A binder for this site on a DUF3617 family protein from Sphingomonas faced a mixed chemical problem. The target's strands displayed histidine, glutamine and charged side chains, while the adjoining loops carried both hydrophobic residues and aspartates. Covering such a surface meant shielding nonpolar groups from water without leaving polar ones buried and unpaired.

Target sequence: MAVVLPASAQAPSLRALAQIEPGRWQLRDMDDGTSRSMCVTDPRTLLQLRHATAGSCSRFVIEDAPRLSTVHYTCAGAGHGRTSITIETPRLIRITTQGLAGGLPFETRIEARRTGSCGTT

Starting nanobody, numbered sequentially along the chain: QVQLQESGGGLVEAGGSLRLSCLGSGLSDIIPFMGWFRQAPGKEREFVASIYTSDDYTNYADSVKGRFTISRDNAKNTVYLQMSSLKPEDTAVYYCAGPGPGNKEVWGQGTQVTVSS

All structures and binding outcomes described here were computed predictions, not measurements. Each mutant was made from the best design so far, called the baseline, and compared with it.

The mutant with Ser50 to His in the binder's CDR2, modelled in complex with the target, appeared to be a much weaker binder. Serine had formed a hydrogen bond to target His80, whereas the mutant could not be placed reliably. A bulky ring may not have fitted where a small hydroxyl did.

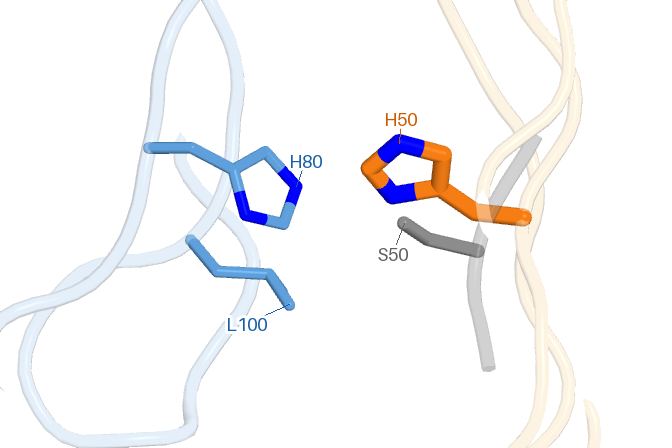
Ser50 to His is shown with the old side chain in gray, the new one in orange, and target His80 and Leu100 in blue. Dashes in these pictures mark polar contacts in a single prediction; the text counts only contacts that most of the models share.

The model indicated that Glu105 to Asp in CDR3 weakened the interface. Glutamate had rested against target Leu104 and Pro105, and the aspartate's contacts were uncertain. Since the charge was preserved, the likely cost was the missing methylene group, which shortened the reach toward this hydrophobic loop.

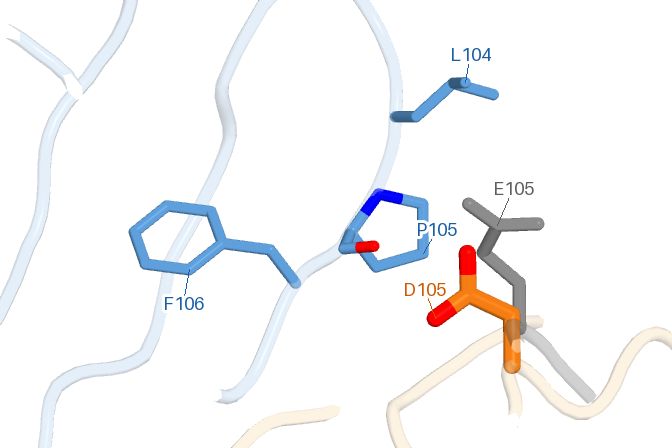
Glu105 to Asp is overlaid on the baseline pose beside target Leu104, Pro105 and Phe106.

Against the baseline, the Asp55 to Thr mutant in CDR2 was predicted to be by far the weaker binder. Aspartate had made a salt bridge with target Arg82, which neutral threonine could not reproduce. That loss was a plausible cause, although no dependable complex emerged to show it.

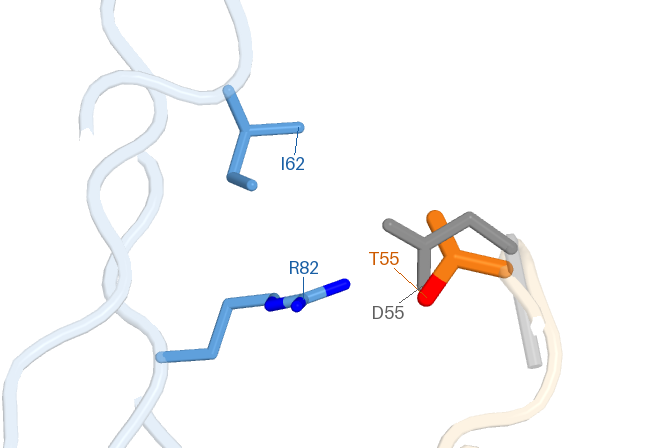
Asp55 to Thr is superimposed on the baseline pose near target Ile62 and Arg82.

Pro99 to Leu in CDR3 seemed to diminish predicted affinity sharply. Proline had lain against target Phe106 and Glu107, and with leucine the binding geometry was unresolved. The compact ring may have both fitted this surface and held the binder's loop in shape.

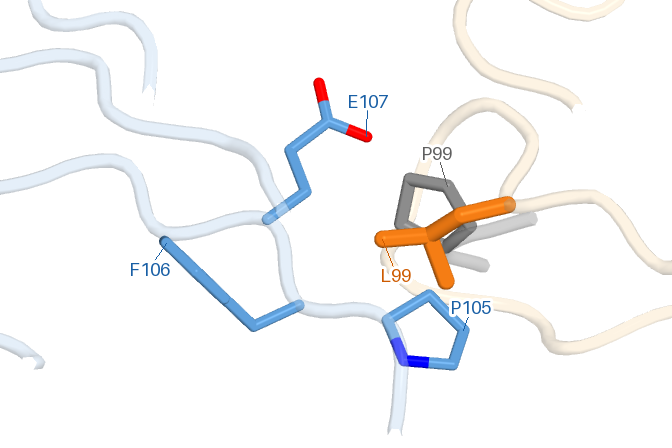
Pro99 to Leu appears with target Pro105, Phe106 and Glu107.

With Tyr57 changed to Asn in CDR2, the binder was expected to hold the target more loosely. Tyrosine had packed against target His72, and the mutant had no trustworthy placement. A short amide was presumably a poor substitute for a broad aromatic face.

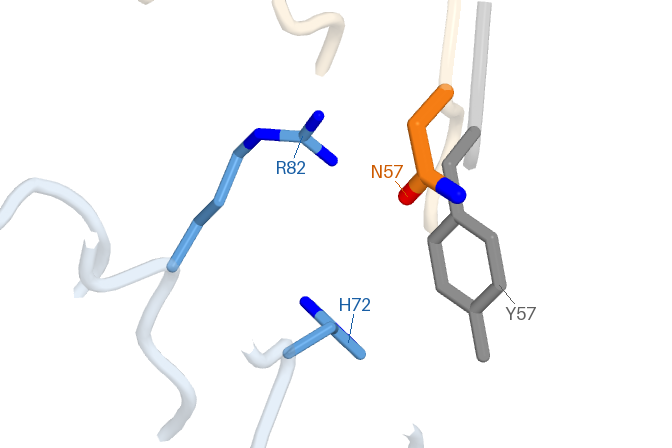
Tyr57 to Asn is drawn beside target His72 and Arg82.

In the Pro32 to His mutant, predicted recognition of the target was greatly improved over the baseline. This CDR1 position kept its packing against target Gln98 and Glu107 and added a hydrogen bond to Glu107. Elsewhere, binder Trp107 gained contact with target Leu104. Unlike proline, histidine could donate a hydrogen bond to a carboxylate, which probably contributed to the gain. This mutant became the baseline.

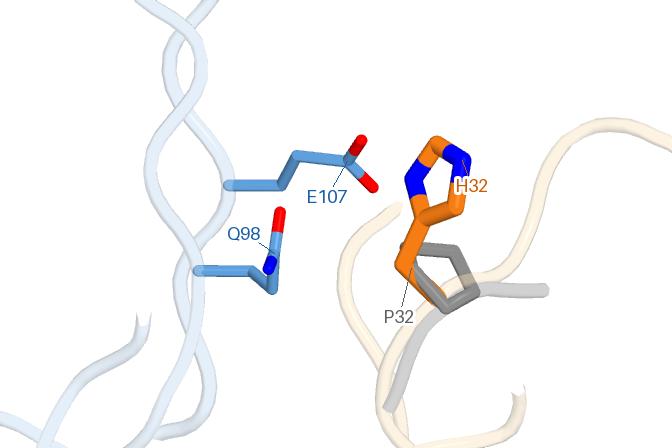
Pro32 to His is shown with target Gln98 and Glu107.

Modelled with the target, the Gly98 to Ser mutant in CDR3 seemed about the same as a binder. Both residues only grazed target Pro105, so the added hydroxyl apparently had little to offer. The baseline kept glycine.

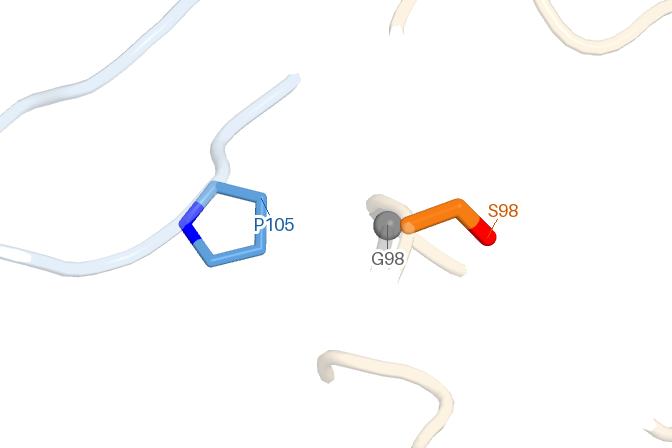
Gly98 to Ser appears next to target Pro105.

According to the model, Asp55 to Val severely weakened the interface. Valine had no charge to pair with target Arg82, and the mutant's position on the target was uncertain. A hydrophobic replacement thus fared like polar threonine, suggesting that the lost charge mattered, though their shared branching near the backbone could also have hurt.

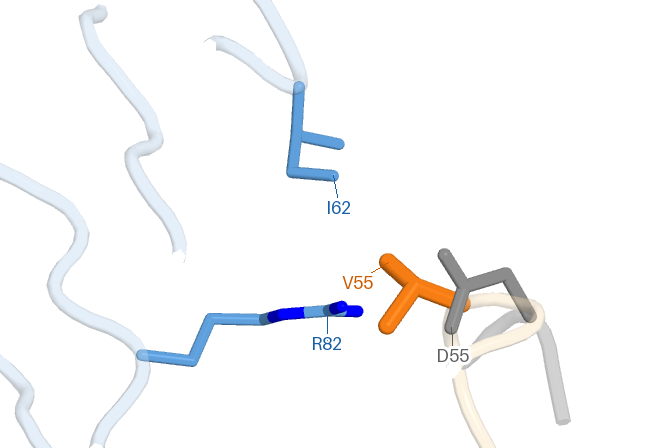
Asp55 to Val is laid over the baseline pose with target Ile62 and Arg82.

Compared with the baseline, the Asn103 to Lys mutant in CDR3 was predicted to be about as good a binder. Asparagine had hydrogen-bonded to target Asp29 and Asp32, while lysine lay against target Asp29 and Asp31 and formed a salt bridge with Asp29. Binder Tyr52 also lost a hydrogen bond to the backbone of target Gln98. The new charge pair may simply have balanced these losses, and asparagine stayed.

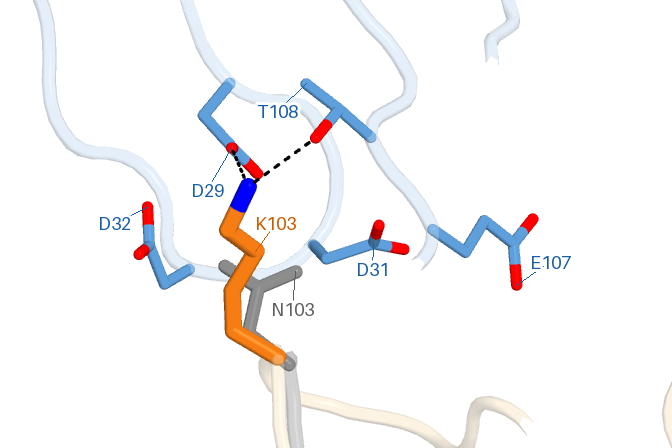
Asn103 to Lys is shown among target Asp29, Asp31, Asp32, Glu107 and Thr108.

Ser54 to Thr in CDR2 seemed to leave computed affinity intact. Serine had hydrogen-bonded to target Arg82 in the starting design but only brushed it in this baseline, as did threonine. The extra methyl group apparently mattered little and was not carried forward.

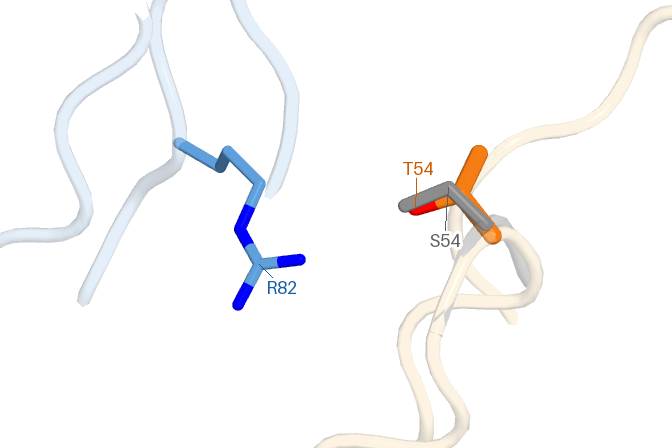
Ser54 to Thr is drawn with target Arg82.

Once Tyr52 was changed to Leu in CDR2, the binder was predicted to bind far more loosely. Tyrosine had contacted target His72, His80, Arg82, Gln98 and Gly99, with hydrogen bonds to His80 and the Gln98 backbone. The mutant gave no reliable arrangement. Because leucine removed both ring and hydroxyl, this result could not separate their contributions.

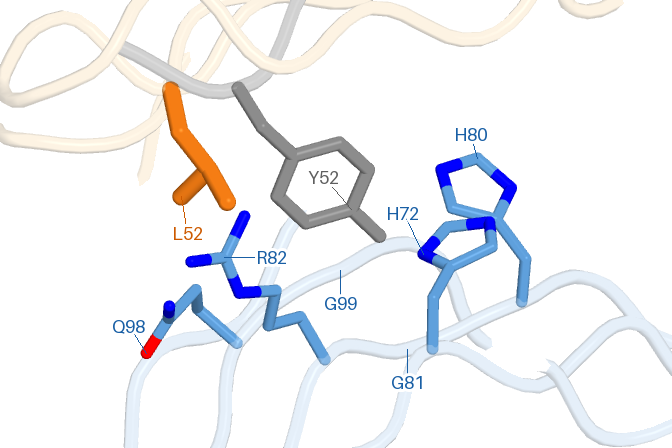
Tyr52 to Leu appears amid target His72, His80, Gly81, Arg82, Gln98 and Gly99.

In the Tyr57 to Ser mutant, modelled recognition was much poorer than in the baseline. Serine made a hydrogen bond to target Arg82 but gave up the packing against target His72. Together with the asparagine result, this suggested that the ring was worth more here than a small polar group, even one that found a partner.

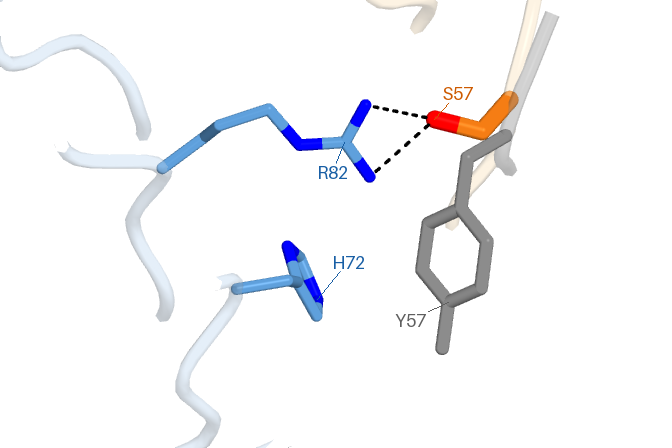
Tyr57 to Ser is shown beside target His72 and Arg82.

The Tyr52 to Val mutant, modelled with the target, looked like a far weaker binder. No credible pose replaced the one in which tyrosine had packed broadly and hydrogen-bonded to target His80 and Gln98. Valine, smaller still than leucine, probably could not span that surface.

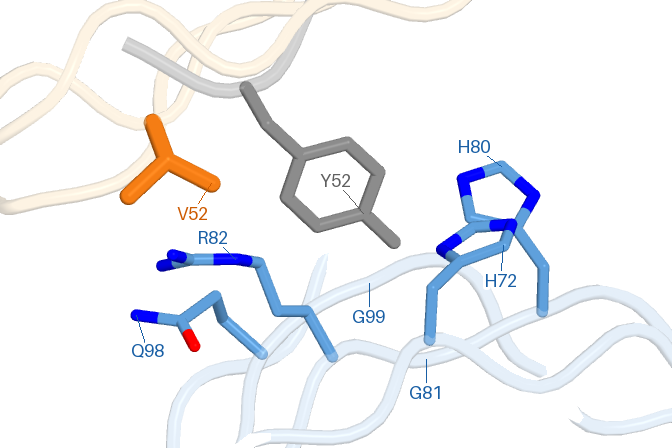
Tyr52 to Val is drawn with target His72, His80, Gly81, Arg82, Gln98 and Gly99.

The model suggested that Phe33 to Leu in CDR1 greatly weakened the interface. Phenylalanine had touched target His80, Gln98, Gly99 and Pro105, but leucine retained only Gly99, and binder Tyr52 lost its own contact with that glycine. Hydrophobicity alone seemed insufficient without the breadth of the ring.

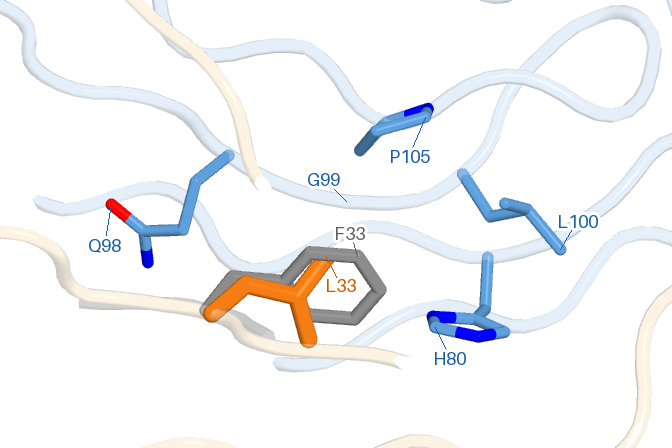
Phe33 to Leu appears with target His80, Gln98, Gly99, Leu100 and Pro105.

Relative to the baseline, the Asp55 to Gln mutant was predicted to be much the weaker binder. The salt bridge to target Arg82 was no longer possible, and the new contacts could not be established. Glutamine could form hydrogen bonds and lacked the branching of threonine and valine, so the missing negative charge became the simplest explanation for all three results.

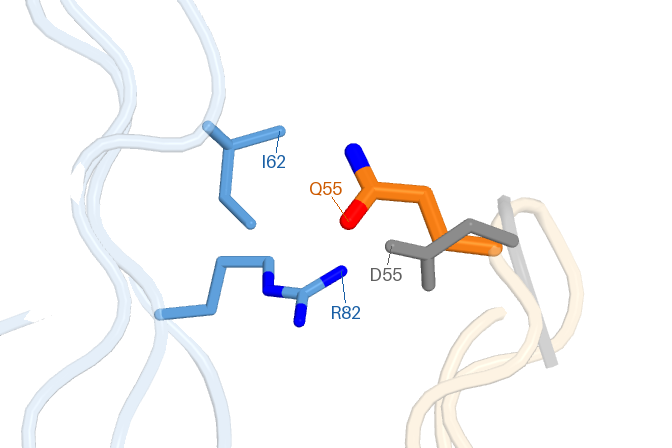
Asp55 to Gln is overlaid on the baseline pose near target Ile62 and Arg82.

Ala97 to Tyr in CDR3 appeared to reduce modelled affinity steeply. Alanine had scarcely reached target Pro105, whereas tyrosine packed against it, as did binder Trp107, and the backbone of binder Phe33 gained a hydrogen bond to target Gln98. However, binder Tyr52 lost its packing against target Gln98 and Gly99, and binder Pro99 lost target Phe106. The large ring may have bought local contact by displacing more valuable interactions.

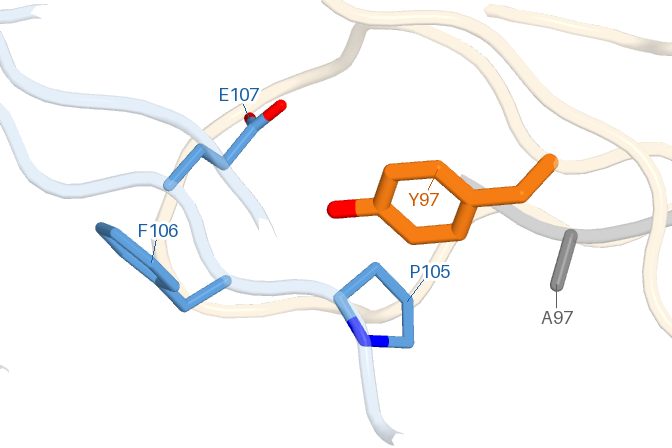
Ala97 to Tyr is shown near target Pro105, Phe106 and Glu107.

With His32 changed to Leu, the binder was expected to grip the target less tightly. Leucine still touched target Gln98 but lost both the packing and the hydrogen bond with target Glu107. Binder Asn103 also lost its hydrogen bond to target Asp29. This supported the inference that histidine offered useful polarity as well as bulk.

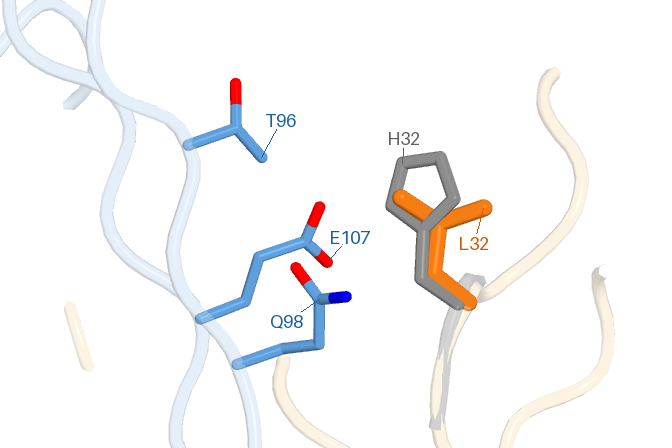
His32 to Leu is drawn beside target Thr96, Gln98 and Glu107.

In the Tyr52 to Phe mutant, predicted recognition was improved over the baseline. Phenylalanine gave up the hydrogen bonds to target His80 and Gln98, yet kept every packing partner and added target Gly81. Binder Phe47 gained contact with target His80, binder Tyr57 reached target Phe60, and binder Asp55 formed a hydrogen bond to target His72. In exchange, binder Phe33, Phe37 and Trp107 lost contact with target His80, Pro105 and Leu104, respectively. Read alongside leucine and valine, this implied that the ring was the important part, and that removing the hydroxyl let the interface settle differently. The mutation was kept.

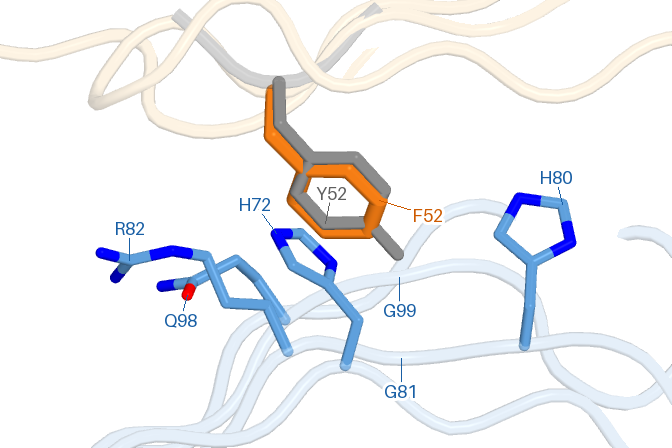
Tyr52 to Phe appears among target His72, His80, Gly81, Arg82, Gln98 and Gly99.

The best design overall combined Pro32 to His with Tyr52 to Phe. It was predicted to bind far better than the starting nanobody, and its interface was modelled with confidence.

Final sequence: QVQLQESGGGLVEAGGSLRLSCLGSGLSDIIHFMGWFRQAPGKEREFVASIFTSDDYTNYADSVKGRFTISRDNAKNTVYLQMSSLKPEDTAVYYCAGPGPGNKEVWGQGTQVTVSS

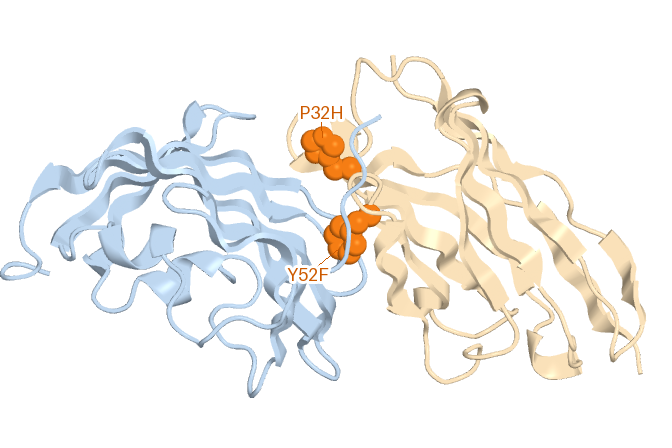
The final complex is shown with the target in pale blue, the binder in pale orange, and binder His32 and Phe52 as orange spheres.

Taken together, the predictions favored a binder with an aromatic center: Phe52 against target His72, His80 to Arg82, Gln98 and Gly99, Phe33 against target Gln98 to Leu100 and Pro105, and Tyr57 against target Phe60 and His72. Around those rings they favored matched polar groups, with a histidine donor at binder position 32 for target Glu107, aspartate at 55 for target Arg82, and a small serine at 50 for target His80. Along the target stretch from Leu104 to Glu107, they preferred the binder's compact Pro99 and full-length Glu105, while the substitutions tried at binder positions 54, 98 and 103 made little difference. The changes to avoid were replacing the central rings with smaller side chains, removing the charge at 55, and adding bulk at 50 or 97.